# Mutations in a nanobody against a Thioclava DUF6455 protein

The target is a DUF6455 domain-containing protein from Thioclava, or possibly one domain of it. The site is a mostly helical surface where hydrophobic side chains lie beside charged ones. All structures and binding effects described here are computed, not measured.

Target sequence: MCAAKNLNRHAAMMNRMAQLMGADLSAEMAQGRLSGEGWKDALIRCTECTDPEACVVWLSERDPAQAPAEAPPSYCENRLMMSRLREAARARTEGVE

Starting nanobody: QVQLVESGGGLVQAGGSLRLSCTASGYTSNGPFLAWYRQAPGKERELVAAIIGEDMRDYADSVKGRFTISRDNTKNTVSLQMDSLKPEDTAVYYCNALLYSARTYRAVDFWGQGTQVTVSS

Backbone model:
Amino acid sequence: MCAAKNLNRHAAMMNRMAQLMGADLSAEMAQGRLSGEGWKDALIRCTECTDPEACVVWLSERDPAQAPAEAPPSYCENRLMMSRLREAARARTEGVE
Amino acid sequence: QVQLVESGGGLVQAGGSLRLSCTASGYTSNGPFLAWYRQAPGKERELVAAIIGEDMRDYADSVKGRFTISRDNTKNTVSLQMDSLKPEDTAVYYCNALLYSARTYRAVDFWGQGTQVTVSS
Repeated sequence: MCAAKNLNRHAAMMNRMAQLMGADLSAEMAQGRLSGEGWKDALIRCTECTDPEACVVWLSERDPAQAPAEAPPSYCENRLMMSRLREAARARTEGVE
Repeated sequence: QVQLVESGGGLVQAGGSLRLSCTASGYTSNGPFLAWYRQAPGKERELVAAIIGEDMRDYADSVKGRFTISRDNTKNTVSLQMDSLKPEDTAVYYCNALLYSARTYRAVDFWGQGTQVTVSS
């Protein structure tokens, strides 16, 4: 009964990961940068994760209210999406629009 | 097991309104992805509106400002309020939810049977 098997838990982990990349998924959708279909696909990928326990530990060691993480964990099925969120967040804090 | 049943479709004149409802059995409407899709003849099924996570919503550009998706957890329903309807909104509308399959350990799509919406000039 791994926590990663619960869809609502996976969605919370995905939201937390995005926060650690410096992004707010709600804002990404409002700005048109993340579609509902894209979010659905991301959740499906998250449920296919082979190491959800490592993800839980990784998230628990970090505080989204502090500085963003440099990159997502290498095992994250959403690492490309999360890396793009991180890059976009960095560009915004540098004044690029 | 899990069943999604749509209602509220029908024929309406352009500029009119309809409210679609989707009632779930064997599944609660508090899941992380609840949506309405539509498919017009000869076209691919497209996402119309979705409730995502707790409070996020997404709408197709063609329906923004006219359609509103909502959820009532006490009635286990997801609704789509459709205002200012246009002939191009004519389609079969499908309720969709993601569930976790304990059998396959994967997220699985569930779909209703569809309800026809026809908007006449």

Numbering is sequential along each chain, and residues belong to the nanobody unless labelled as the target's. Initially, P32, F33, I52 and M56 surround target W39, while L98 rests against target L7, K40, L43 and I44. Y37, N96 and D109 make polar contacts with target K40.

## Design 1: A107→W

Predicted affinity after A107→W in CDR3 is sharply reduced. Alanine sits against target I44, whereas tryptophan meets target A3, L7 and T47. Framework Y37 loses its hydrogen bonds to target E37 and K40, suggesting that the bulky ring disturbs the wider fit. The mutation is dropped.

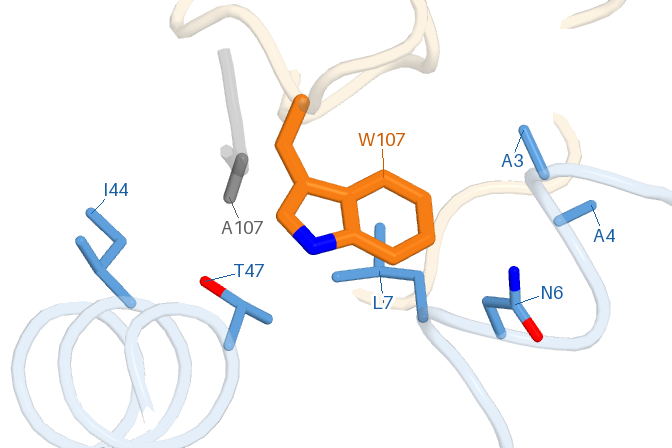
A107→W, with the old side chain gray, the new one orange, and target residues including L7, I44 and T47 blue. In every panel, a dashed line is a polar contact in that particular model; the text follows the consensus of the predictions, so the two can differ.

## Design 2: F33→W

F33→W in CDR1 can be read as an upgrade to predicted binding. The larger ring keeps phenylalanine's contacts with target W39 and K40 and takes over target G36 from framework L47. Glycine leaves the helix backbone exposed, which may suit a broad, flat indole. This becomes the best design so far.

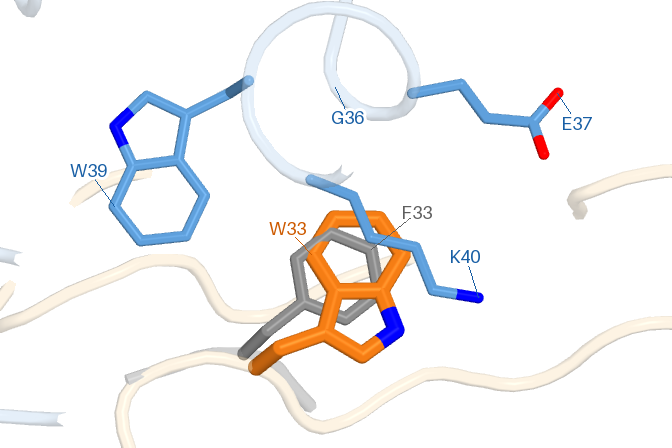
F33→W beside target G36, E37, W39 and K40.

## Design 3: D109→E

With D109→E in CDR3, the nanobody is expected to grip the target about as well as before. Both acids form a salt bridge with target K40, and the longer glutamate's added packing against that lysine brings no evident benefit. D109 stays.

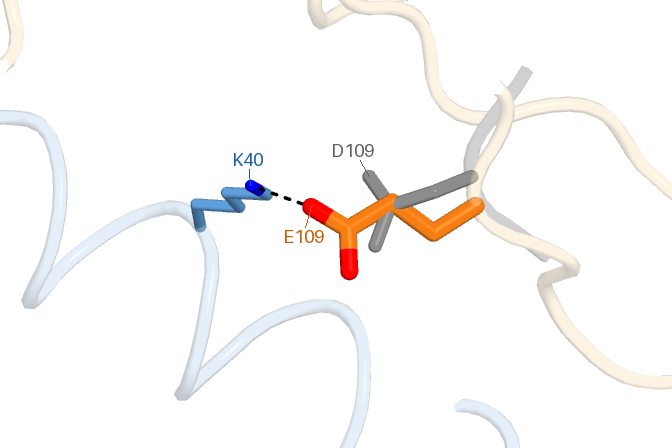
D109→E beside target K40.

## Design 4: D58→L, Y100→N, A107→L

The variant with D58→L in CDR2 and Y100→N and A107→L in CDR3 is predicted to perform far worse than the best design so far. L58 cannot make aspartate's hydrogen bond to the target G36 backbone. N100 keeps target L7 but loses target K5 and T47, while L107 gains target L7 and loses a backbone hydrogen bond to target T47. The nanobody also shifts on the site. No single mutation can be blamed, and none is kept.

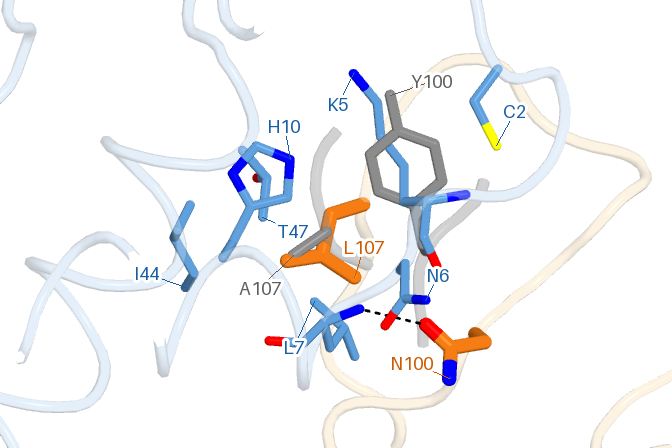
Y100→N and A107→L near target K5, L7, I44 and T47.

## Design 5: G31→R, Y100→G

In the model, G31→R in CDR1 with Y100→G appears to compromise binding severely. G31 only grazes target N8, whereas Y100 lies against target K5, L7 and T47. The variant cannot be placed reliably, so crowding by arginine and loss of the aromatic ring remain conjectures. Both mutations are discarded.

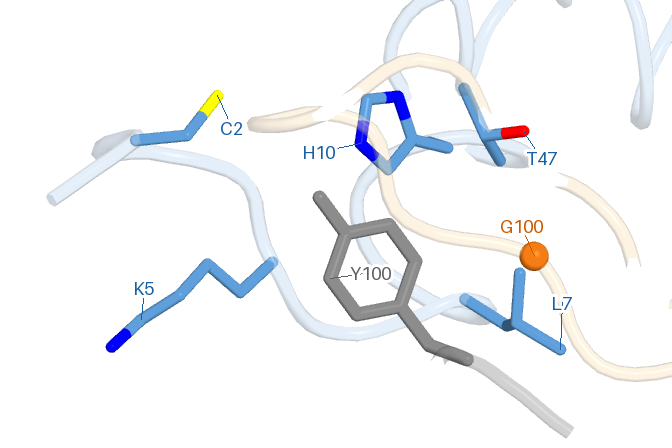
Y100→G, overlaid on the earlier design's pose, near target K5, L7 and T47.

## Design 6: N30→D

Computed affinity after N30→D in CDR1 is essentially unchanged. Either residue makes a backbone hydrogen bond to target N8, which probably explains why the side-chain swap matters little. N30 stays.

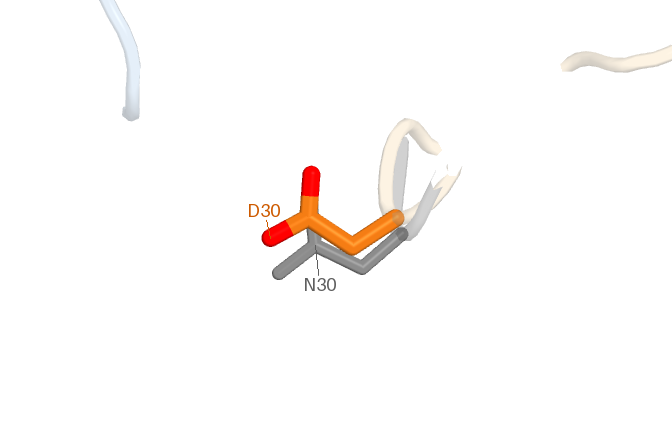
N30→D, with no target residue close enough to draw.

## Design 7: G53→L, D109→E

G53→L in CDR2 with D109→E amounts to a neutral change in predicted binding. Leucine turns a glancing contact with target W39 into packing, and glutamate keeps the salt bridge to target K40. Losses elsewhere may offset the gain, as N30, L47 and M56 lose interactions with target N8, E37 and W39, respectively. Neither mutation is retained.

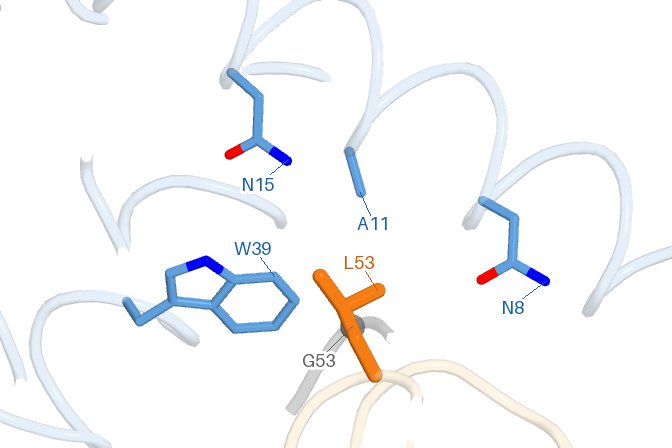
G53→L near target N8, A11, N15 and W39.

## Design 8: G53→Q, Y100→W, A107→S

With G53→Q, Y100→W and A107→S, the nanobody is predicted to grip the target better. Unlike glycine, Q53 packs against target A11 and W39 and hydrogen-bonds to target N15. W100 keeps target L7 and T47 and exchanges target K5 for N6. S107 only brushes alanine's former partners, target I44 and T47, while L98 gains contact with target L7 and L43. The contributions cannot be separated, and all three mutations are carried forward.

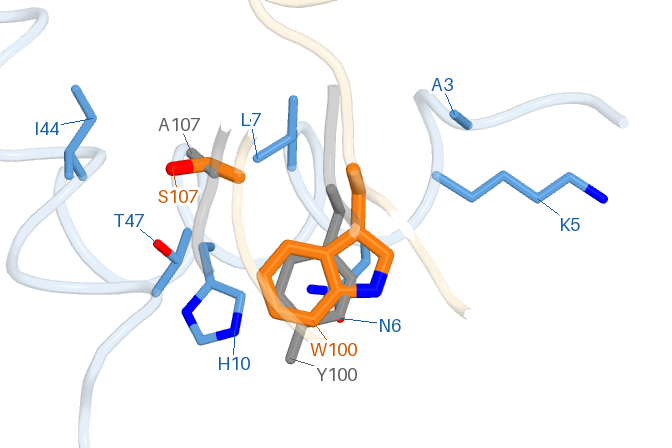
Y100→W and A107→S near target N6, L7, I44 and T47.

## Design 9: M56→L, D58→S

The CDR2 variant with M56→L and D58→S is computed to perform on par with the best design so far. L56 holds target S26 and M29 but loses target W39. Serine preserves the hydrogen bond to the target G36 backbone, and Y37 gains one to target K40. These changes may balance, and neither mutation is adopted.

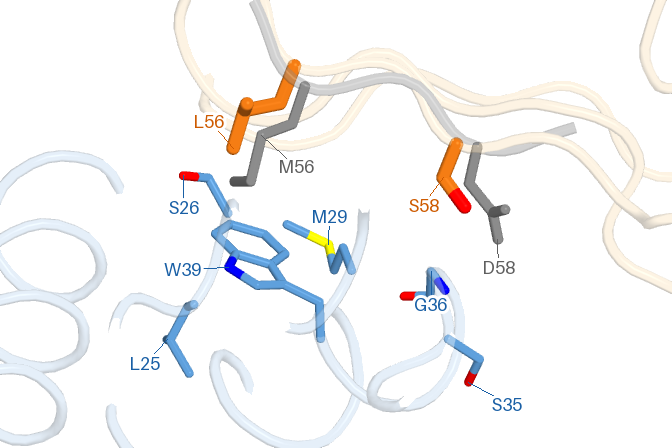
M56→L and D58→S near target S26, M29, G36 and W39.

## Design 10: G31→D, W33→Y, I52→N

By prediction, combining G31→D and W33→Y in CDR1 with I52→N in CDR2 greatly weakens binding. Beforehand, W33 spans target G36, E37, W39 and K40, and I52 touches target M29 and W39. No dependable arrangement emerges for the variant, although more polar residues plausibly suit this patch poorly. All three mutations are dropped.

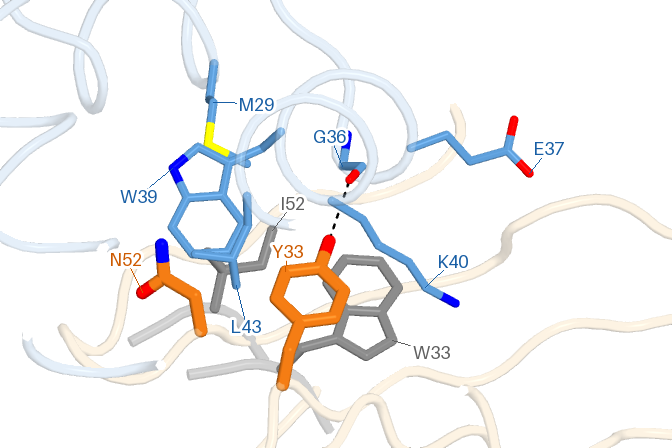
W33→Y and I52→N near target M29, G36, W39 and K40.

## Design 11: Q53→L, D58→N, W100→Y

Modelled affinity after Q53→L, D58→N and W100→Y is reduced. L53 keeps target W39 but loses target A11 and the hydrogen bond to target N15, while P32 and M56 lose their packing against target W39. N58 and Y100 preserve their predecessors' contacts, making position 53 a plausible but unproven cause. The mutations are not kept.

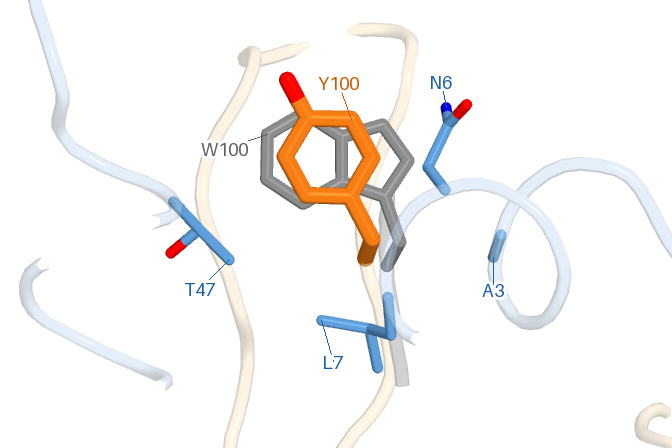
W100→Y beside target A3, N6, L7 and T47.

## Design 12: G26→V, W33→Q, L98→F

G26→V and W33→Q in CDR1 with L98→F in CDR3 represent a large downgrade to predicted binding. G26 has no stable target contact, but W33 and L98 both press against target K40 and its neighbours. Removing one ring and adding another may spoil that fit, though the variant's placement is too uncertain to tell. None is carried forward.

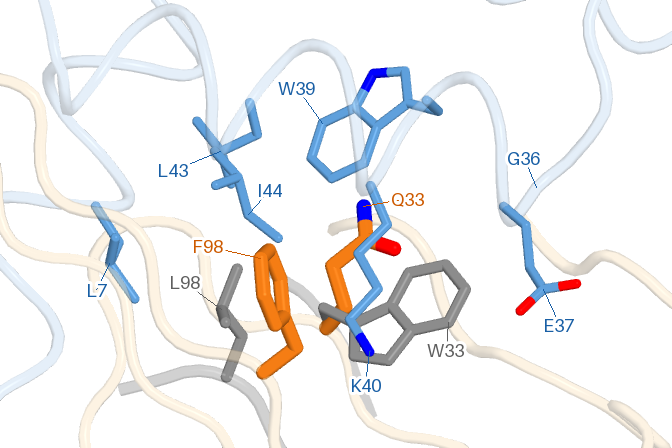
L98→F and W33→Q, overlaid on the earlier design's pose, near target L7, W39, K40 and I44.

## Design 13: I52→S

With I52→S, the nanobody is expected to hold the target less well. Serine still meets target W39 but loses target M29, and a new contact between M56 and target L25 does not compensate. This patch seems to favor a larger, nonpolar side chain. I52 stays.

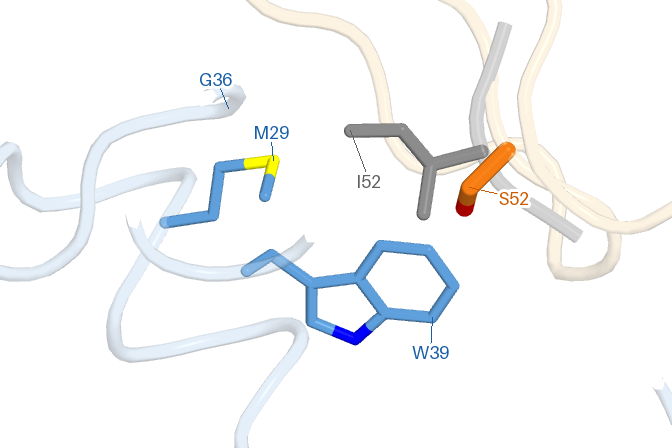
I52→S beside target M29, G36 and W39.

## Design 14: G31→S, A102→E

The variant with G31→S in CDR1 and A102→E in CDR3 is predicted to outperform the best design so far. S31, like glycine, only skims target A4. Position 102, previously without a steady partner, now hydrogen-bonds to target M1, but the bond joins two backbones and does not explain a preference for glutamate. P32, I52 and L99 gain contacts with target N8, G36 and C2, respectively, while L98 loses target L43. Both mutations are kept, with their separate effects unresolved.

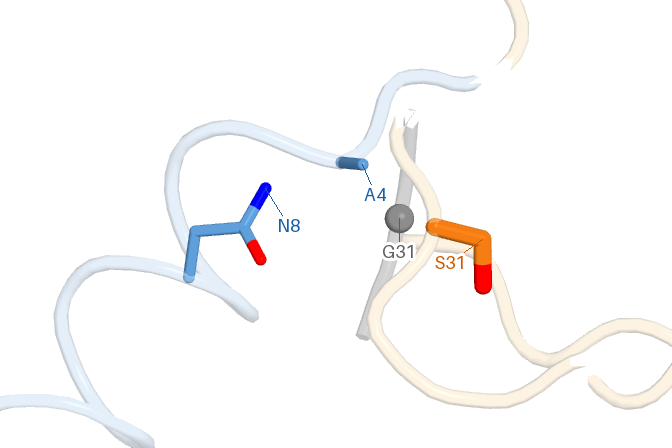
G31→S near target A4 and N8.

## Design 15: P32→F

In the model, P32→F in CDR1 appears to impair binding greatly. Phenylalanine keeps target N8 and W39 but trades target L7 for A11. Hydrogen bonds from N30 to target N8 and from Q53 to target N15 disappear, suggesting that compact, rigid proline helps seat the loops. P32 stays.

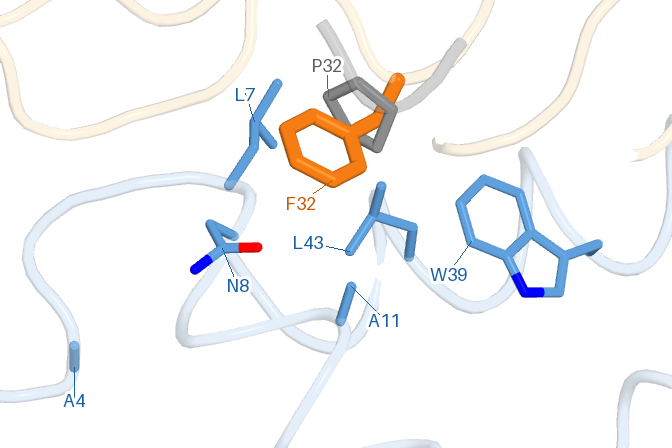
P32→F among target L7, N8, A11 and W39.

## Design 16: R103→I, D109→S

Predicted affinity after R103→I and D109→S in CDR3 is about the same. Either residue at 103 scarcely reaches target M1. Serine gives up the salt bridge to target K40, which therefore seems dispensable in this setting. Neither mutation is adopted.

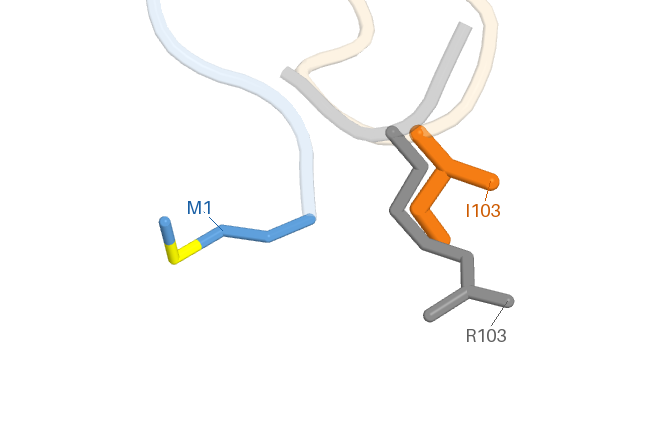
R103→I near target M1.

## What the target favors

The best design overall is design 14, which carries G31→S, F33→W, G53→Q, Y100→W, A102→E and A107→S. It is predicted to bind far better than the starting nanobody, and its interface is modelled with confidence.

Final sequence: QVQLVESGGGLVQAGGSLRLSCTASGYTSNSPWLAWYRQAPGKERELVAAIIQEDMRDYADSVKGRFTISRDNTKNTVSLQMDSLKPEDTAVYYCNALLWSERTYRSVDFWGQGTQVTVSS

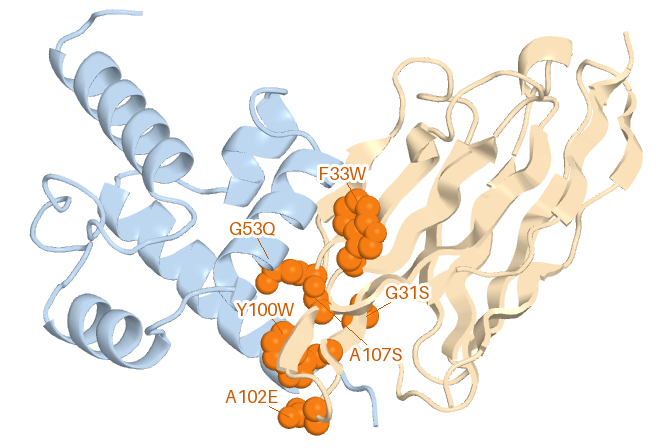
The final complex, with the target pale blue, the nanobody pale orange and side chains that differ from the start as orange spheres.

The predictions favor hydrophobic packing around the target helix bearing W39 and K40, with tryptophan at 33, proline at 32 and isoleucine at 52, each supported by a single mutation. Combined mutations give weaker support to leucine at 98, an aromatic ring at 100 against target L7 and T47, and glutamine at 53 reaching target N15. They also suggest keeping a residue at 58 that can hydrogen-bond to the target G36 backbone.

Positions 30, 56, 103 and 109 tolerate the substitutions tried. The predictions disfavor bulky rings at 32 and 107, a small polar residue at 52, and combinations that remove tryptophan from 33 or the aromatic ring from 100.